The target is the protein VHS1019, or possibly one domain of it, and the binder is a 77-residue helical minibinder. The site is a largely helical surface on which hydrophobic side chains lie among charged ones.

Target sequence: MQTLNEAVSEAVQELSVTKTRLELIHQLGKTCPTLSTPTATRVMAQGEADLFEALNALRANQYDAAAVKLNDVITKVNYLSDTLANSLNPVLQPGEEFASSLKNMIYSVRRDLARSHTNAREYGARLQ

Starting binder sequence: SRAERIFKIVLRVFDDSSNISTDEERFYLELKWEFLKDVLAIFEAEGEDNDDDDVEELIEELEKLLEELEKEIEKLQ

This is the structural model for those sequences.
Amino acid sequence: MQTLNEAVSEAVQELSVTKTRLELIHQLGKTCPTLSTPTATRVMAQGEADLFEALNALRANQYDAAAVKLNDVITKVNYLSDTLANSLNPVLQPGEEFASSLKNMIYSVRRDLARSHTNAREYGARLQ
Amino acid sequence: SRAERIFKIVLRVFDDSSNISTDEERFYLELKWEFLKDVLAIFEAEGEDNDDDDVEELIEELEKLLEELEKEIEKLQ
Repeated sequence: MQTLNEAVSEAVQELSVTKTRLELIHQLGKTCPTLSTPTATRVMAQGEADLFEALNALRANQYDAAAVKLNDVITKVNYLSDTLANSLNPVLQPGEEFASSLKNMIYSVRRDLARSHTNAREYGARLQ
Repeated sequence: SRAERIFKIVLRVFDDSSNISTDEERFYLELKWEFLKDVLAIFEAEGEDNDDDDVEELIEELEKLLEELEKEIEKLQ
């Protein structure tokens, strides 16, 4: 059985890798017309800041605060996901491989954030 | 360069926190392995969209990191 401290330590590492994925999406998005707009750039920067705050809250055992910040990141990643997905052909066309793979990484970030949010709620419940 | 900026970000997954137990080491190595596999897939897809020497160089560097990481994971079996 895994202790709360062990679970939180693993969650911090998972979320740290998720933050690196988002930072990479930000840099890769610079060569993607739909993700290099001023709005998308601002959303990525805000998402990275919110994720950093979620990490800090998680390390400080402030699980409800972490969950709030994770929801803020999820909102921003949903915007990026929808923005890129709406620009792509429903059937993958030649020349769309990079953008499609970038979309898949954005989906992975969204999935990982949803799991991190669920975990933060669970950790808060354990303290009750 | 673009390649340098990207590789600096990729290498940050190896900025480990202290106090990782030996029992947890496999978990963290597999997490990094999954990340590198996803990054490699993106650059292989970019290589399919256009030929770029920087993209092929990144692919080679990522493959080397993956090979090293896979060897480390095997040592923990």

Nothing here rests on a binding measurement: every structure and every outcome is predicted.

At the outset, the binder's first two helices form the interface. Its Ile6, Ile9 and Phe35 gather around the target's Leu24, while its Ile42 rests among the target's Leu28, Phe98, Leu102 and Met105. Each step makes one or more swaps in the parent sequence, the best design so far, and is judged against that parent.

The first step puts leucine in place of the binder's Arg2 and arginine in place of its Leu31, and the complex is predicted to form far less readily. In the parent, Arg2 only grazes the target, while Leu31 lies against the target's Gln13, Glu14 and Val17. The variant cannot be placed on the target with confidence, so there are no new contacts to interpret, and neither swap can be singled out.

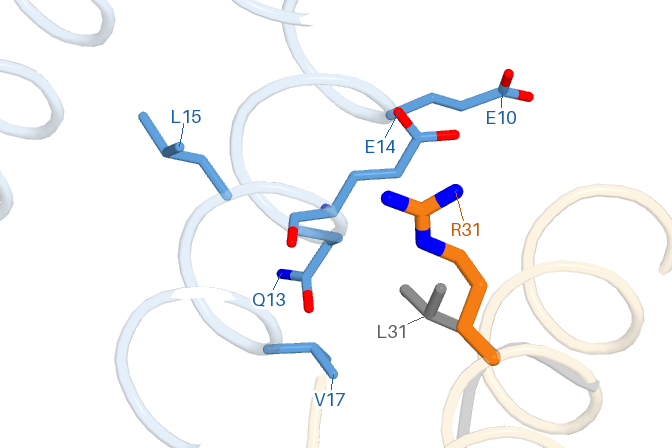
Arginine (orange) in place of the binder's Leu31 (gray), laid onto the parent's pose near target residues including Gln13, Glu14 and Val17 (blue). In every panel, a dashed line is a polar contact in that particular model; the text follows the consensus of the predictions, so the two can differ.

Valine in place of the binder's Phe35 sharply lowers predicted binding. The ring on the second helix covers the target's Val17, Thr20, Arg21 and Leu24, and with valine no reliable arrangement of the complex emerges. A short, branched side chain probably cannot span that patch, and it also suits a helix less well.

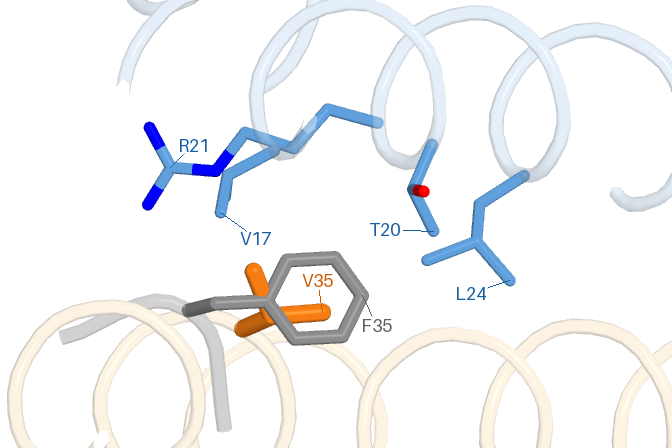
Valine in place of Phe35, with the target's Val17, Thr20, Arg21 and Leu24.

With glutamate in place of Asp16, the binder is predicted to bind worse than the parent. The aspartate on the first helix has no lasting partner, whereas the longer glutamate hydrogen-bonds to the target's Ser16. However, the binder's Ile9 leaves the target's Glu23, and its Arg12 comes near the like-charged target Lys19. An exposed hydrogen bond competes with water and may not repay such costs.

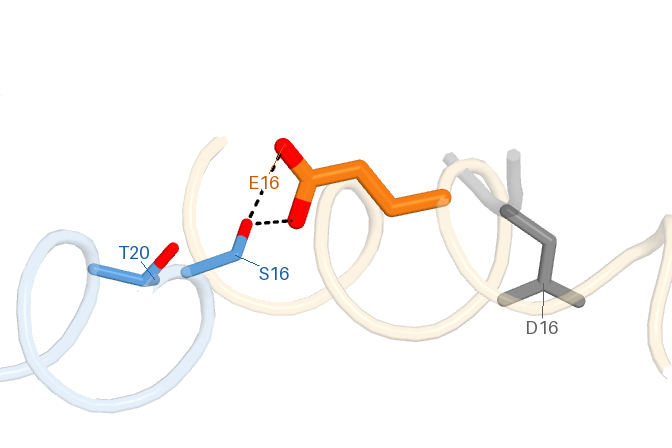
Glutamate in place of Asp16, with the target's Ser16 and Thr20.

One would expect leucine in place of the binder's Arg2, now on its own, to weaken binding. Both side chains merely brush the target near its Thr31, so the leucine finds little to bury itself against. The binder's Ile9 and Val39 also lose touch with the target's Glu23 and Leu24, respectively. This swap may account for part of the first step's loss.

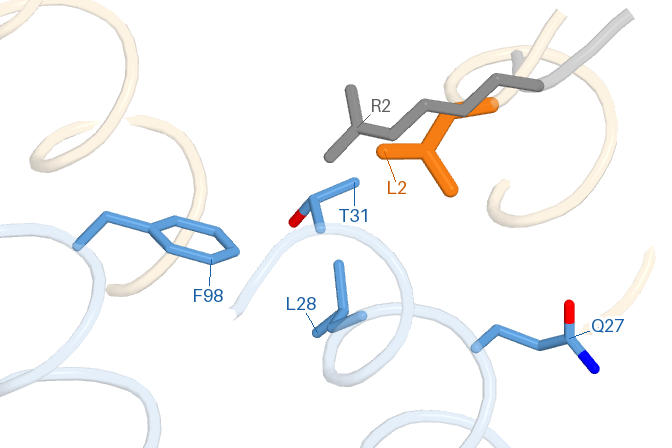
Leucine in place of Arg2, with the target's Gln27, Leu28, Thr31 and Phe98.

With arginine in place of Leu31 and leucine in place of Glu46, the binder ranks far higher for predicted binding and becomes the parent sequence. It settles into a different position. Residue 31 leaves the target's Gln13, Glu14 and Val17 to form a salt bridge with the target's Asp112 and a hydrogen bond to the backbone of Ser108, while lying along Arg111 despite their like charges. Further down the second helix, Leu46 meets the target's Phe98 as the glutamate did, but offers a nonpolar surface better suited to an aromatic ring. The binder's Arg2 now hydrogen-bonds to the target's Thr31 and the backbone of Gln27. Neither swap is tested alone, so the credit belongs to the pair.

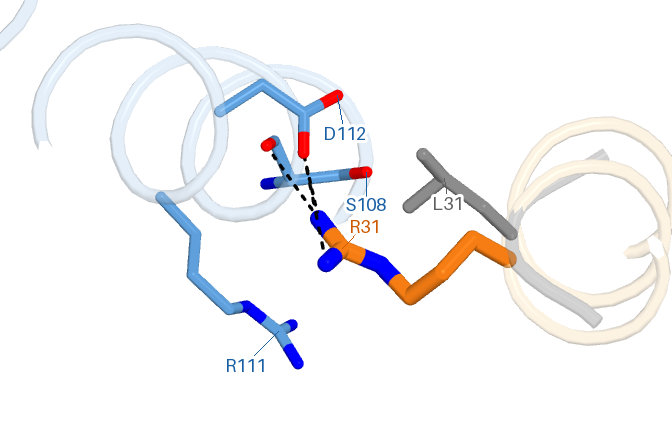
Arginine in place of Leu31, with the old binder laid onto the new pose beside the target's Ser108, Arg111 and Asp112.

Methionine in place of the binder's Phe43 is a large predicted setback. The ring only skims the target's Leu28, and methionine keeps no regular partner. The binder's Arg12, Asp16 and Ser17 lose contacts too, although others appear. So small a direct role hardly explains the loss; the ring may help hold the binder's helices together.

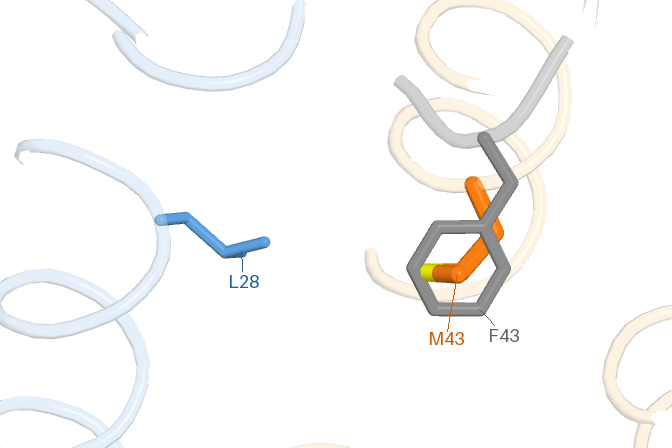
Methionine in place of Phe43, with the target's Leu28.

With tyrosine in place of the binder's Phe35 and isoleucine in place of its Leu46, the modelled complex forms much less readily. In the parent, Phe35 nestles against the target's Arg21, Ile25 and Met105, and Leu46 against Phe98. The variant has no dependable placement. Burying a hydroxyl could be costly, as could branching near the helix backbone, but the two effects cannot be separated.

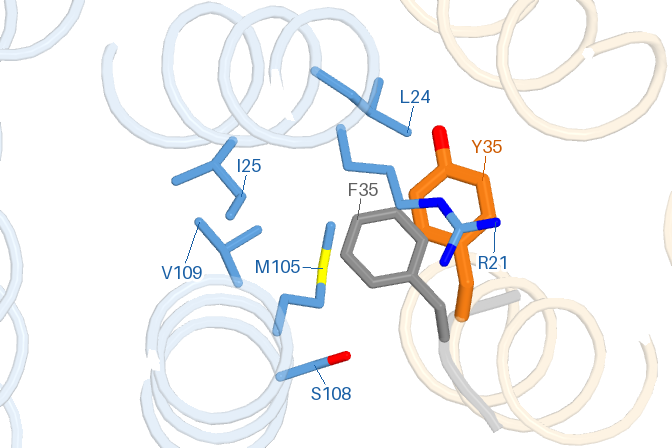
Tyrosine in place of Phe35, laid onto the parent's pose near the target's Arg21, Ile25 and Met105.

Here serine in place of the binder's Arg2, with valine in place of its Phe35, greatly lowers computed binding. Again the binding geometry is uncertain. Serine is probably too short for arginine's hydrogen bonds to the target's Gln27 and Thr31, and valine gives up the broad ring. Valine alone was very damaging in the starting design, so it may suffice to explain this result.

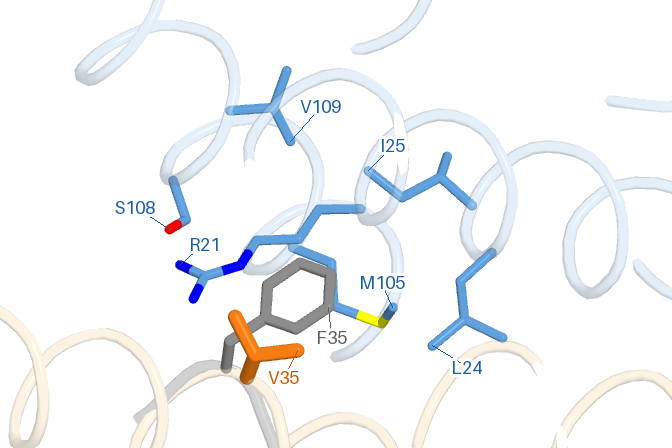
Valine in place of Phe35, laid onto the parent's pose near the target's Arg21, Leu24, Ile25 and Met105.

Relative to the parent, a binder with phenylalanine in place of Arg31 and glutamate in place of Asp38 is expected to bind far worse. The binder moves, and the new ring rests on the target's Val17, giving up the salt bridge to Asp112. Glu38 keeps its predecessor's contact with the target's Met105 and adds a salt bridge to Arg21, but the binder's Arg2 loses its hydrogen bonds. The new pairing appears not to compensate, though either swap could be responsible.

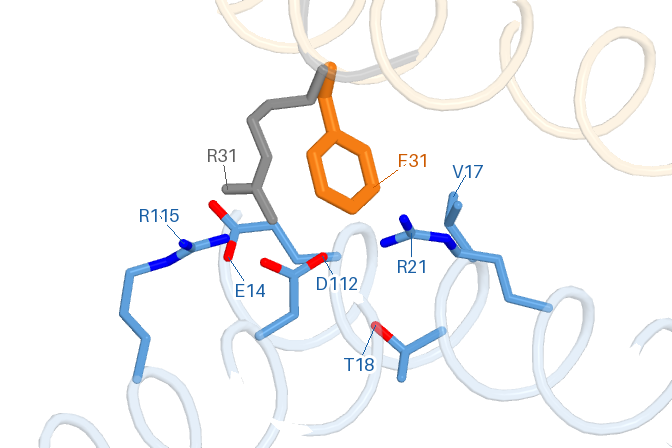
Phenylalanine in place of Arg31, with the old binder laid onto the new pose near the target's Val17, Arg21 and Asp112.

One would expect tyrosine in place of the binder's Asp16, with lysine in place of its Arg31, to give much weaker binding. The binder shifts, and residue 16 trades contact with the target's Val17 for a glancing touch on Gln13. Lysine keeps the salt bridge to the target's Asp112, but loses the hydrogen bond to Ser108 and sits near the positive Arg111 and Arg115. Arginine's flat, hydrogen-bonding tip may matter beyond its charge, although the tyrosine clouds that inference.

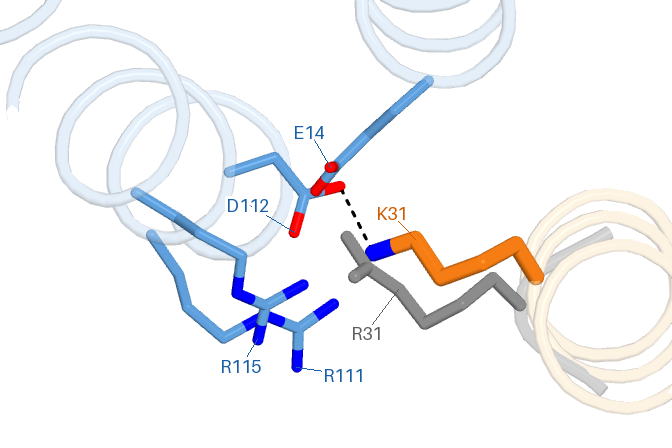
Lysine in place of Arg31, with the old binder laid onto the new pose near the target's Arg111, Asp112 and Arg115.

Glutamate in place of the binder's Val13 ranks far below the parent for predicted binding. Like valine, it lies against the target's Arg21, and it adds a salt bridge there. Yet along the first helix, the binder's Arg12, Asp16 and Ser17 lose their holds on the target's Thr20, Val17 and Gln13. Stripping water from a charge in this spot may cost more than the bridge returns.

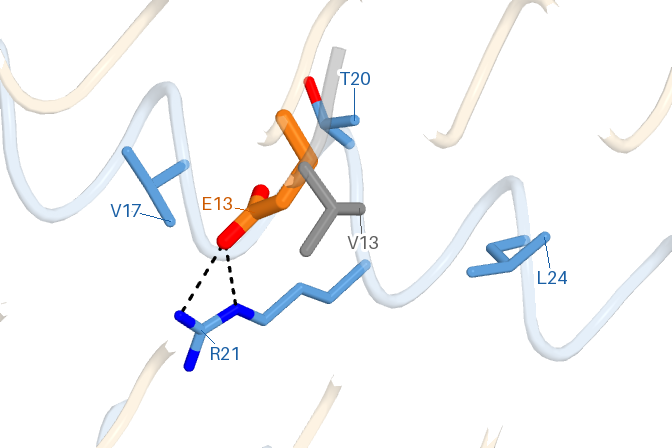
Glutamate in place of Val13, with the target's Val17, Thr20, Arg21 and Leu24.

Alanine in place of the same Val13 is also a large predicted setback. It touches the target's Thr20 instead of Arg21, and the binder's Asp16 and Ser17 again lose contacts, while its Phe35 slips from the target's Ile25 toward Leu24. Together, the two swaps suggest that this position needs nonpolar bulk of about valine's size.

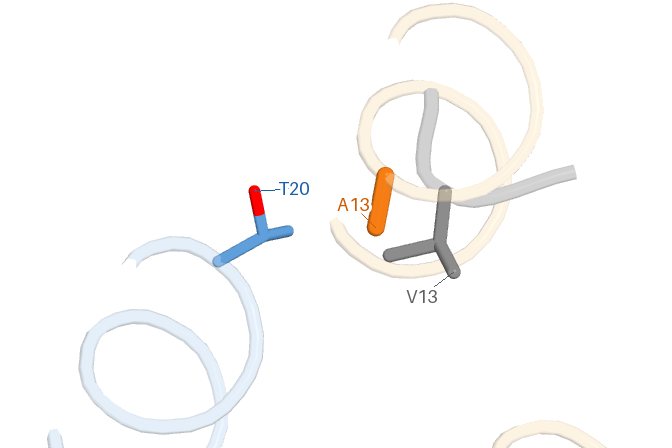
Alanine in place of Val13, with the old binder laid onto the new pose beside the target's Thr20.

Given glycine in place of Asn19 and methionine in place of Tyr28, the binder is predicted to form the complex far less readily. Asn19 has only fleeting contact, and glycine none that persists. Tyr28, on the second helix, hydrogen-bonds to the target's Glu14 and Arg115, which methionine cannot match. It leans on the target's Gln13 and Glu14 instead, as the binder repositions and its Val10, Arg12 and Val13 lose contacts.

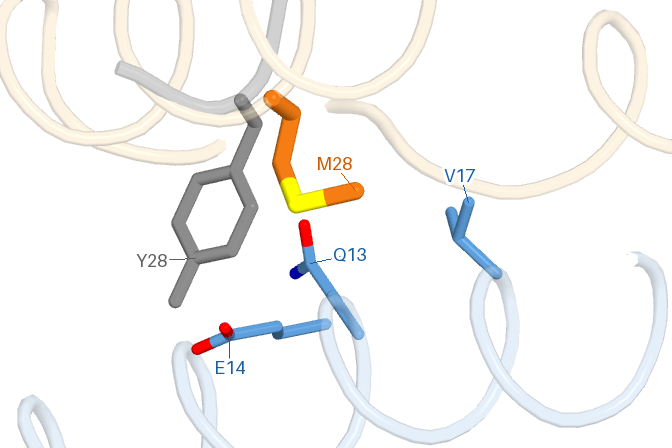
Methionine in place of Tyr28, with the old binder laid onto the new pose near the target's Gln13, Glu14 and Val17.

Here glycine in place of the binder's Asn19, taken alone, keeps predicted binding about steady. Only a light touch on the target's Glu10 and Gln13 disappears, and the binder's Asp16 gains a salt bridge with the target's Arg21. This points to the loss of Tyr28 as the likely cause of the previous result. The glycine is not carried forward.

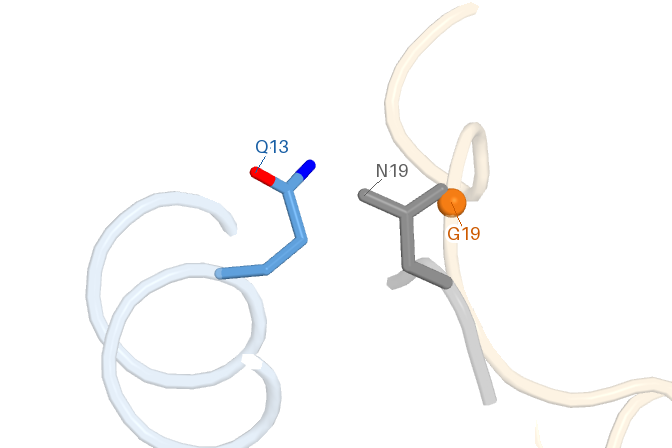
Glycine in place of Asn19, with the target's Gln13.

With aspartate in place of Ile9, the binder is predicted to bind much worse than the parent. Isoleucine, on the first helix, presses against the target's Leu24, whereas aspartate scarcely reaches it, and the binder's Arg2 and Ser17 lose hydrogen bonds. A short, charged side chain seems a poor cover for this hydrophobic spot.

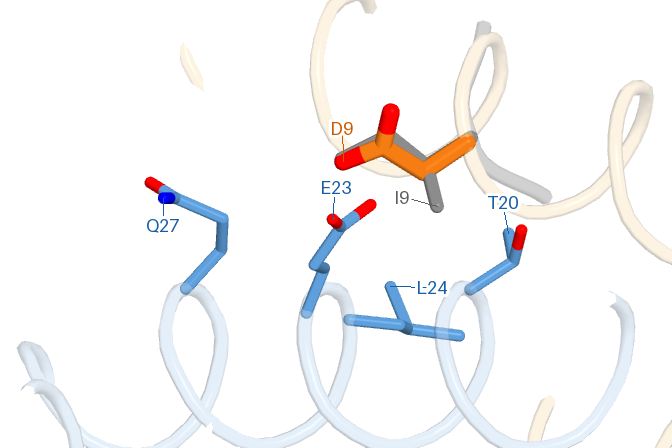
Aspartate in place of Ile9, with the target's Thr20, Glu23, Leu24 and Gln27.

One would expect the binder with leucine in place of Phe27 to bind about as tightly as the parent. The ring just brushes the target's Arg115, and leucine has no consistent partner. The binder's Tyr28 loses its hydrogen bonds and its Arg31 loses the salt bridge, a caution against treating any one modelled bond as indispensable. The parent keeps Phe27.

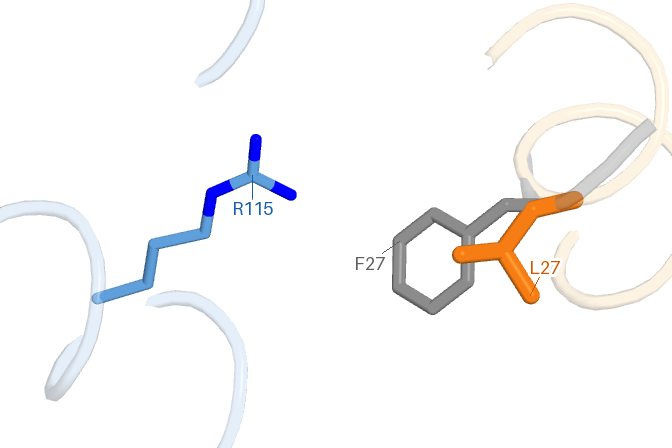
Leucine in place of Phe27, with the target's Arg115.

Glutamine in place of the binder's Asp49 ranks higher for predicted binding, and this variant becomes the parent sequence. The aspartate, late in the second helix, has no stable contact, and glutamine only grazes the target's Gly95. Elsewhere, the binder's Val13, Ser17 and Ile20 gain contacts with the target's Thr20, Val17 and Gln13, while some others lapse. Removing a negative charge may help, since Asp49 lay near the target's Glu97 in the starting design, but the contacts do not settle it.

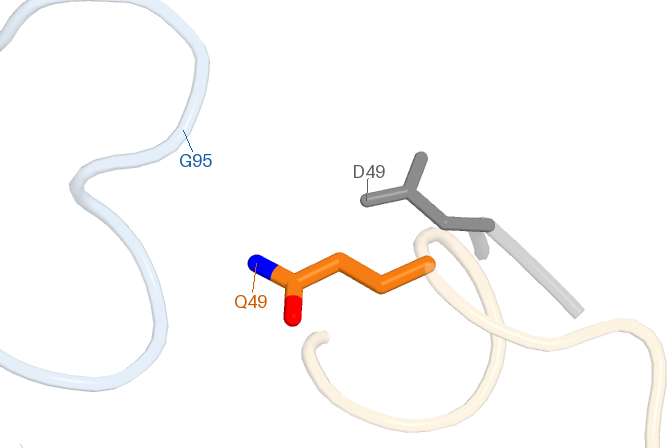
Glutamine in place of Asp49, with the target's Gly95.

Arginine in place of the binder's Phe27 is a major predicted setback. In this parent the ring rests against the target's Arg115, while arginine finds no lasting partner, and the binder's Ile6, Val13 and Ser17 lose contacts of their own. Since neutral leucine was tolerated, repulsion from the target's Arg115 is a more plausible cause than loss of the ring.

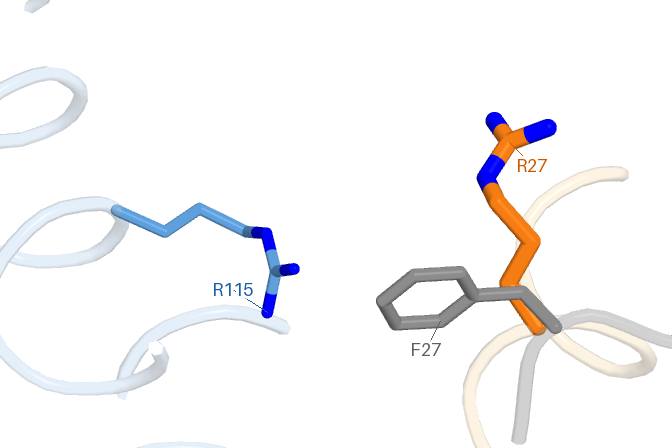
Arginine in place of Phe27, with the target's Arg115.

With valine in place of the binder's Leu62, the complex is predicted to form far less readily. Neither side chain engages the target from this position on the third helix, yet the binder's Ile6, Val13 and Ser17 lose contacts as its Ile9 and Phe27 gain others. The effect is presumably indirect: a smaller, branched residue may loosen the core that supports the binding helices.

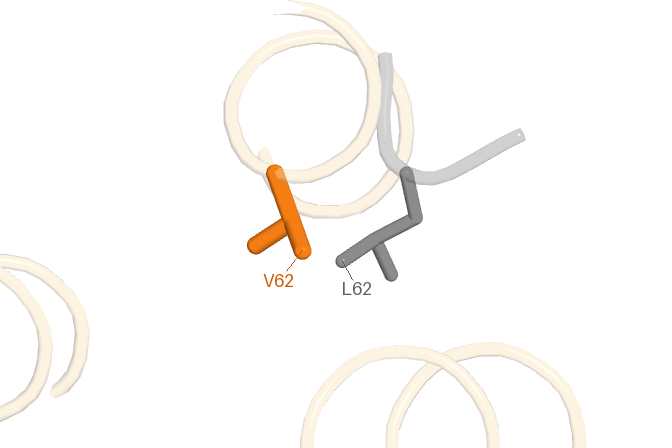
Valine in place of Leu62, with no target residue close enough to be drawn.

The best design overall carries arginine in place of Leu31, leucine in place of Glu46 and glutamine in place of Asp49. It is predicted to bind far better than the starting design, and its interface is modelled with confidence.

Final binder sequence: SRAERIFKIVLRVFDDSSNISTDEERFYLERKWEFLKDVLAIFEALGEQNDDDDVEELIEELEKLLEELEKEIEKLQ

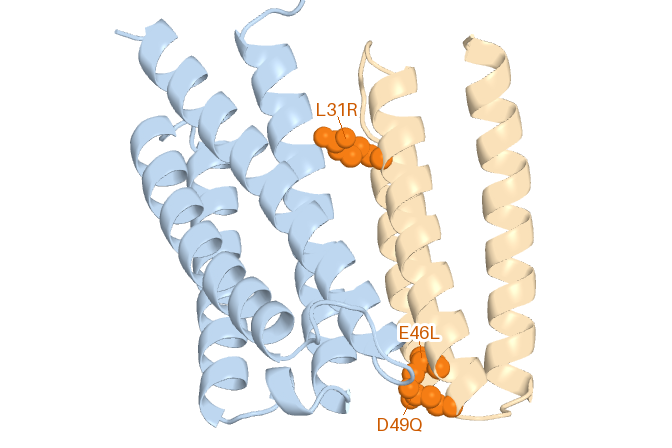
The final complex, with the target pale blue, the binder pale orange and the side chains that differ from the start as orange spheres.

Against this target, the predictions favor a nonpolar center with polar partners at its edges. The binder's Ile9 and Val13 supply aliphatic bulk against the target's Leu24, Thr20 and Arg21, and Phe35 lays a broad ring over Arg21 and Leu24. The binder's Ile42, never varied, fills the patch around the target's Leu28, Phe98, Leu102 and Met105. Leucine at binder position 46, against the target's Phe98, is favored together with arginine at 31, which reaches the target's Asp112. At the edges, the binder's Arg2 hydrogen-bonds to the backbone of the target's Gln27, and its Tyr28 to the target's Glu10 and Glu14. Uncharged side chains are preferred at binder positions 27 and 49.

The predictions disfavor acidic residues at binder positions 9 and 13, smaller ones at 13 and 35, and positive charge facing the target's Arg115. They also favor keeping the binder's Phe43 and Leu62, which seem to support the interface from behind, and they give no reason to trade well-fitted nonpolar contacts for an extra salt bridge or hydrogen bond.